Interviewer: The site combines exposed strand backbone, nonpolar side chains and arginines, so a binder has to reconcile hydrogen bonding, packing and charge on one surface. It belongs to a bacterial polymerase nucleotidyl transferase domain-containing protein.

The target sequence is: MILQARPMDTIHLPSRDALTELCRRWRIRELSVFGSVARGASRMDSDVDLLVTFDPDAPWSTLDIVDLRQELASLFGRNVDLVEEKAIRNPYRKASILRDKSVLYAA

The starting nanobody is: AVQLQASGGGFVQPGGSLRLSCAASGFVFIYVDVGWFRQAPGKEREFVSYISADGGRTYYEDSVKGRFTISRDNSKNTVYLQMNSLRAEDTATYYCAASLDDPRPPNAMDYWGQGTQVTVSS

In silico complex, binder last:
């Protein structure tokens, strides 16, 4: 029997210090996990769904967001699906994500 | 959605004990520092106790040191405040609060729960 780790178990998540340093450098206001990882249904190889908001004056281009996703994937040790909150067009999907998210970092 | 829920308050005689609970949801709990604060009627809110995210550091306001013990159970996403040897001056509304940022306790808590009333009277 494989002992199922609780959601957000330290063996599947980066250190708080490393995550905080990345978030501050990228001017993130809030970073959250949602989807299967947030519900504790993930496997070790599952992608991590992340929801991000930035400082209002953060000047990030599309290429910057690609770089951020790659840095987060390196930090989490697996693929990351990075969603910016303001880019969500479907209000029902947005409400569901916001209801179910678990916050990792907040400035 | 982020929520902090304080519970376990009540009416107790001096010298009695109570255990407060702060249940957290909407956080990655192992990243969360949690503190207890209290406010008596007509007074400013004051720091009571604090526990770091990894549980390695605990702090207590001088007047509660030795009587109150803060702890956390990460399996239940809950922080506890065991209050022993209660005195009339411990009467207050007790609030739990949380921070995901590097430590600036006791001042800079970003998330606050609803309070739970503790009344110590003979």

How do they meet?

Designer: Every structure and outcome here is a computed prediction, untested by experiment. Numbering runs sequentially along each chain, without an antibody scheme. In the binder's CDR1, G26 and V28 pair backbones with target V103, I30 rests on target L13, and Y31 lies against target R16, L19 and L104. Binder D33 forms a salt bridge with that same R16. In CDR3, L100 covers target V103, L104 and Y105, while D101 pairs with target R24.

Interviewer: The first candidate carries two CDR3 mutations, D102P and P103D. What happens?

Designer: It is a better predicted binder than the start. Binder D102 only grazes target R16, whereas proline sits against target R16 and T20. Binder P103 has no lasting partner, but aspartate there forms a salt bridge with target R24. Binder R104 also gains a hydrogen bond to the backbone of target A107. The swap plausibly puts both ring and charge where the target helix can use them. This becomes the template, the design that further mutations build on.

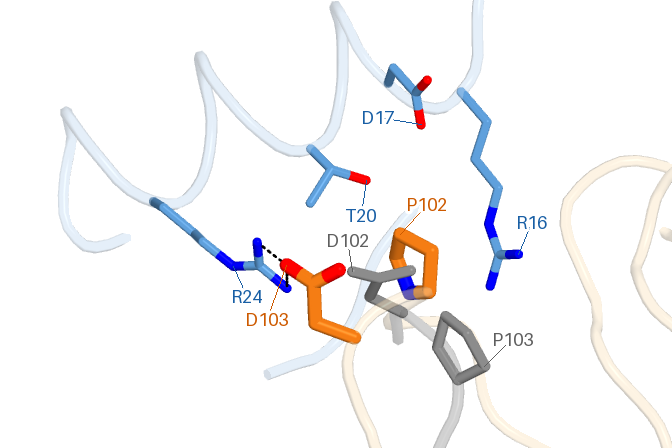
D102P and P103D near target R16, D17, T20 and R24, with old side chains gray, new ones orange and target residues blue. Dashes in these pictures mark polar contacts in a single prediction; some don't hold up in repeat predictions, and the text doesn't count them.

Interviewer: What about A53D in CDR2 with L100A in CDR3?

Designer: The pair scores above the template, and both are kept. Binder A53 hardly reaches target R16, while aspartate packs against it and forms a salt bridge. Alanine at 100 gives up leucine's packing on target V103 and A106, retains Y105, and makes a backbone hydrogen bond with A106. Binder F27 also settles onto target V103. Charge pairing and a closer backbone approach may both help, but their shares can't be separated.

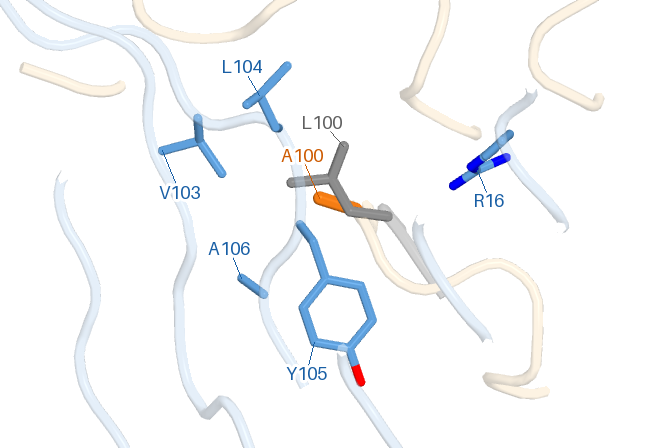
L100A beside target R16, V103, L104, Y105 and A106.

Interviewer: And V28A, in CDR1?

Designer: It ranks worse, so valine stays. The backbone bond to target V103 and the contact with L104 survive, but packing on target M8 and S102 goes. Alanine is probably too small to cover this patch.

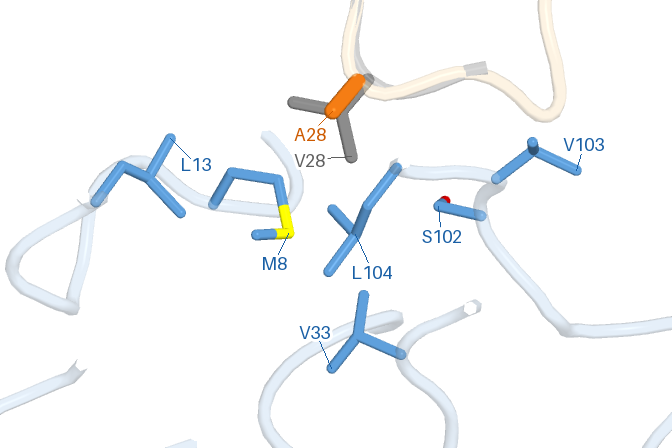
V28A among target M8, L13, V33, S102, V103 and L104.

Interviewer: How does S99W in CDR3 fare?

Designer: It is predicted to bind far worse. The serine only brushes target R16, and with tryptophan the nanobody has no reliable placement. The large ring may crowd the loop, though there are no new contacts to confirm that.

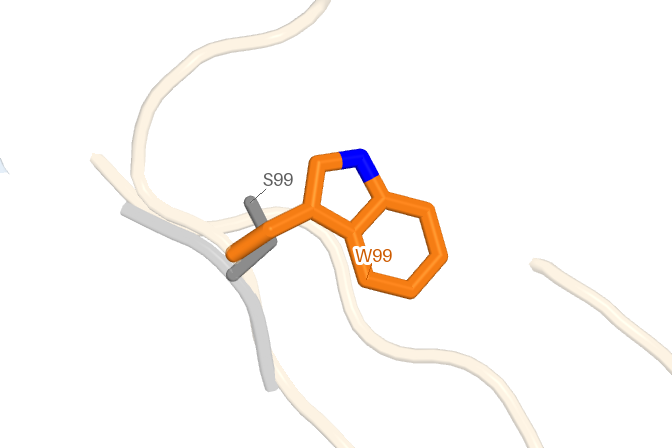
S99W, with no target residue close enough to be drawn.

Interviewer: Take G26N in CDR1 together with D53E in CDR2.

Designer: The predicted effect is negative. Asparagine keeps glycine's backbone bond with target V103 and adds hydrogen bonds to the backbone of target R99 and K101. Glutamate preserves the salt bridge to target R16, and binder V28 gains packing on target V103. These contacts don't explain the decline, and neither mutation is kept.

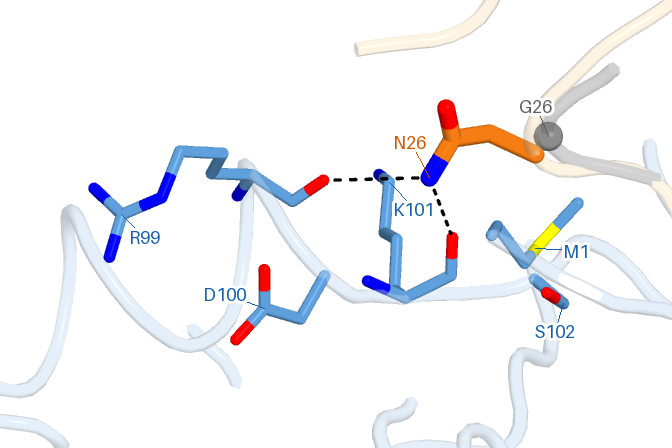
G26N near target M1, R99, D100, K101 and S102.

Interviewer: What do A100V and R104E do in CDR3?

Designer: That candidate scores far below the template, and its binding geometry is uncertain. In the template, binder A100 and R104 hydrogen-bond to the backbone of target A106 and A107, respectively. Branched valine might obstruct that approach, and glutamate's side chain cannot donate hydrogen bonds as arginine's does. Either could be responsible.

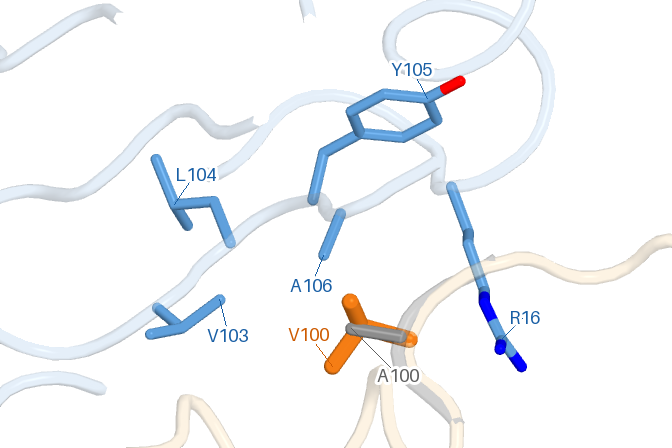
A100V beside target R16, V103, L104, Y105 and A106.

Interviewer: And Y111I, further along CDR3?

Designer: It is a much poorer predicted binder. Tyrosine lies against target A106, while isoleucine yields no dependable complex. Since this mutation comes alone, the tyrosine seems important, perhaps as a flat packing surface or as a support for the loop.

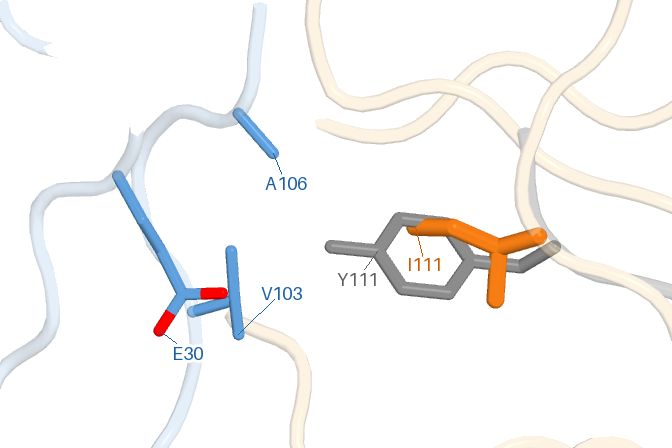
Y111I near target E30, V103 and A106.

Interviewer: Suppose D33N in CDR1 comes with R104N in CDR3.

Designer: The candidate ranks far worse. At binder position 33, the salt bridge with target R16 becomes a hydrogen bond from a neutral amide. At 104, the shorter asparagine loses the bond to target A107 and finds no steady partner. Binder V28 gains packing on target V103, evidently without compensating. Lost charge pairing and lost reach are both plausible causes.

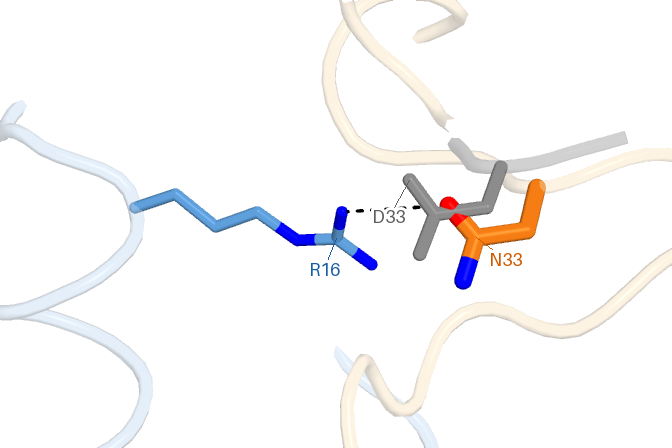
D33N beside target R16.

Interviewer: What comes of I30V and Y31F, both in CDR1?

Designer: The predicted effect is strongly negative, with no trustworthy arrangement of the two chains. In the template, binder I30 touches target L3, and Y31 supplements its packing with a hydrogen bond to the backbone of target P14. Phenylalanine lacks the hydroxyl for that bond, which makes it a suspect, but the shorter valine could also contribute.

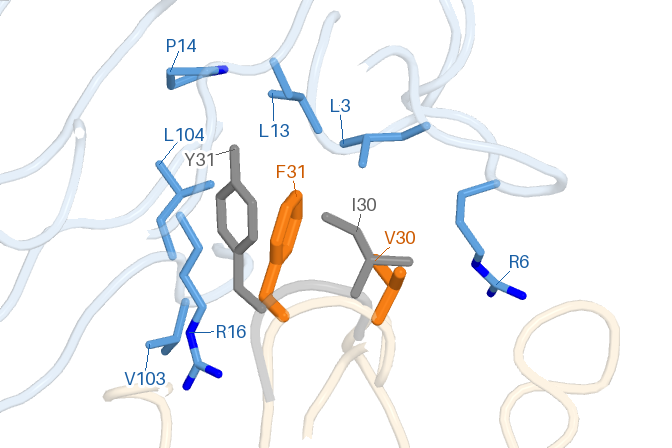
Y31F and I30V laid onto the earlier design's pose, with target L3, R6, L13, P14, R16, V103 and L104.

Interviewer: How about Y31K in CDR1 with D103G in CDR3?

Designer: This one is predicted to bind much worse and cannot be positioned with confidence. Lysine would replace an aromatic ring with a positive charge next to target R16, while glycine removes a salt bridge to target R24. Both seem ill suited to a positively charged helix face.

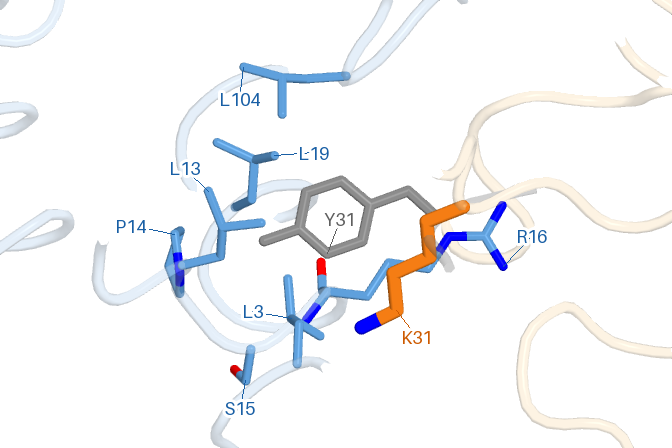
Y31K laid onto the earlier design's pose, with target L3, L13, P14, S15, R16, L19 and L104.

Interviewer: And the CDR3 pair P102W and R104Y?

Designer: It scores far below the template, with no clear binding mode. It replaces both the compact proline lying on target R16 and T20 and the arginine that reaches target A107. The aromatic rings may not fit, or the loop may depend on proline's rigidity.

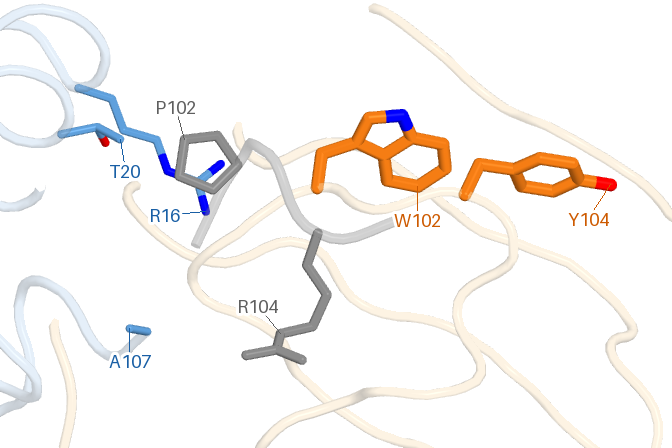
P102W and R104Y laid onto the earlier design's pose, with target R16, T20 and A107.

Interviewer: What does V28M do in CDR1?

Designer: It ranks about the same, and the template keeps valine. Methionine retains the backbone bond to target V103 and the packing on L104, while trading target M8 and S102 for L13. Unlike alanine, it offers a new nonpolar contact for those it loses, which may explain the tie.

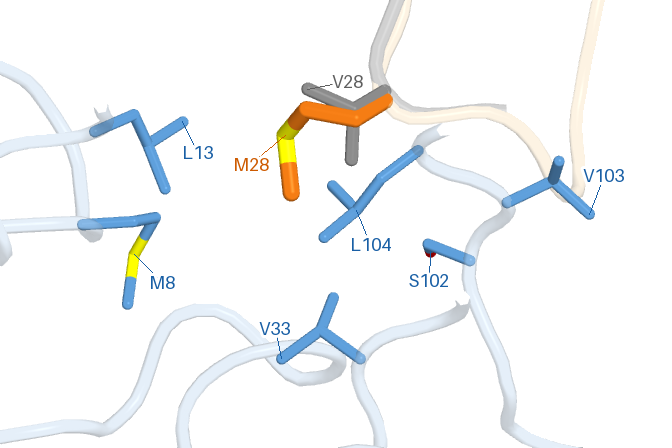
V28M among target M8, L13, V33, S102, V103 and L104.

Interviewer: Consider F27Y in CDR1 with P102Q in CDR3.

Designer: They make a far poorer predicted binder, whose placement is unresolved. Tyrosine adds a polar hydroxyl to a ring that rests on target V103. Glutamine puts a flexible polar chain where proline meets target R16 and T20. Either might disturb the packing.

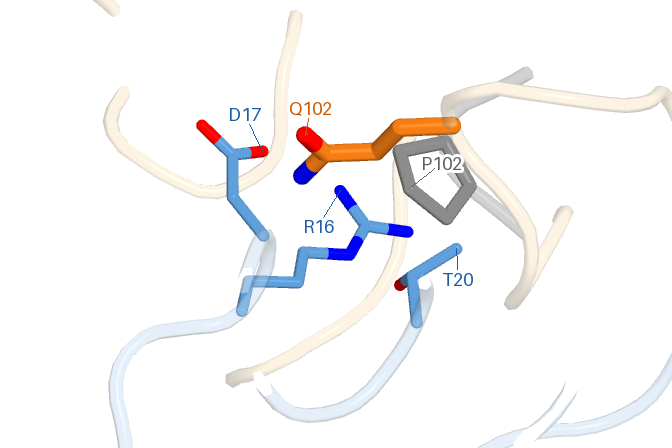
P102Q laid onto the earlier design's pose, with target R16, D17 and T20.

Interviewer: What about V28L in CDR1 with R104F in CDR3?

Designer: The candidate ranks much worse, leaving no reliable contacts to read. Leucine may fit less well than valine against target M8, S102 and L104, although methionine shows that extra length can be tolerated. Phenylalanine has no side-chain donor for target A107. Every replacement of binder R104 so far accompanies a large drop, but always alongside another mutation.

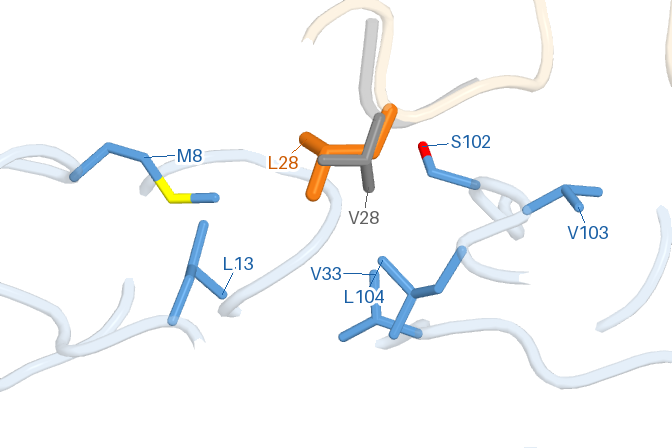
V28L among target M8, L13, V33, S102, V103 and L104.

Interviewer: And D110N, in CDR3?

Designer: It is predicted to bind better and becomes the template. Aspartate only skims target A106 and A107, whereas asparagine hydrogen-bonds to the backbone of both. Its amide can donate to backbone oxygens, which a carboxylate cannot, and removing a negative charge near the end of the target chain may help too. Binder V28 loses its packing on target M8, so that contact appears dispensable.

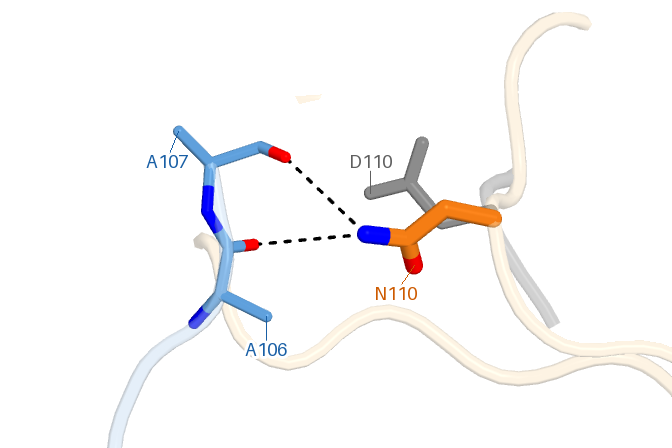
D110N beside target A106 and A107.

Interviewer: How do Y31L in CDR1 and P105S in CDR3 fare?

Designer: Their predicted effect is large and negative, and no convincing complex emerges. Leucine lacks both the ring that lies on target R16, L19 and L104 and the hydroxyl that reaches target P14. Binder P105 has no persistent target contact, but serine could loosen the loop, so the loss can't be assigned to Y31L alone.

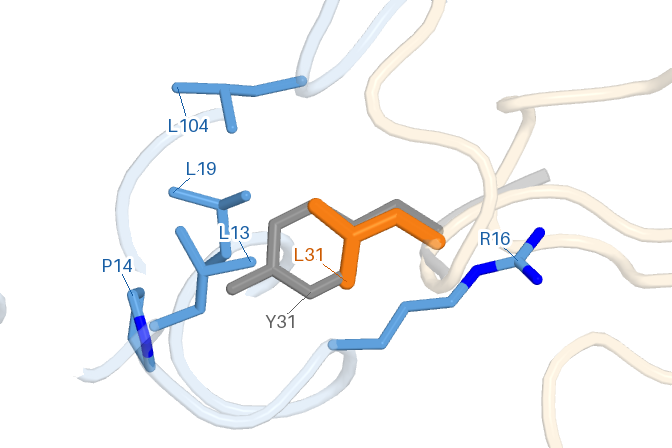
Y31L near target L13, P14, R16, L19 and L104.

Interviewer: Which design comes out best overall?

Designer: The one carrying A53D, L100A, D102P, P103D and D110N. It ranks far better than the start, with moderate confidence in its predicted interface.

Its sequence is: AVQLQASGGGFVQPGGSLRLSCAASGFVFIYVDVGWFRQAPGKEREFVSYISDDGGRTYYEDSVKGRFTISRDNSKNTVYLQMNSLRAEDTATYYCAASADPDRPPNAMNYWGQGTQVTVSS

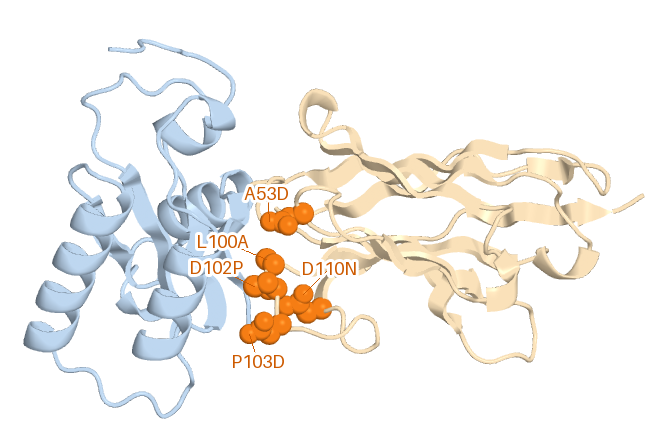
The whole final complex, with the target pale blue, the binder pale orange and side chains that differ from the start as orange spheres.

Interviewer: So what does this target want from a binder?

Designer: The predictions favor acidic side chains facing its helix: binder D33 and D53 at target R16, and binder D101 and D103 at target R24, with a compact proline at binder position 102. They also favor hydrogen bonds to exposed backbone, from binder G26 and V28 to target V103, and from binder A100, R104 and N110 to target A106 and A107. For packing, they favor binder F27, I30, Y31 and Y111, and valine or methionine at 28.

The clearest evidence comes from single mutations, which support an amide over an acid at binder position 110 and argue against alanine at 28, tryptophan at 99 and isoleucine at 111. Paired mutations suggest, less directly, keeping position 100 small, preserving the acids that meet the target's arginines, and avoiding replacement of binder Y31, P102 or R104.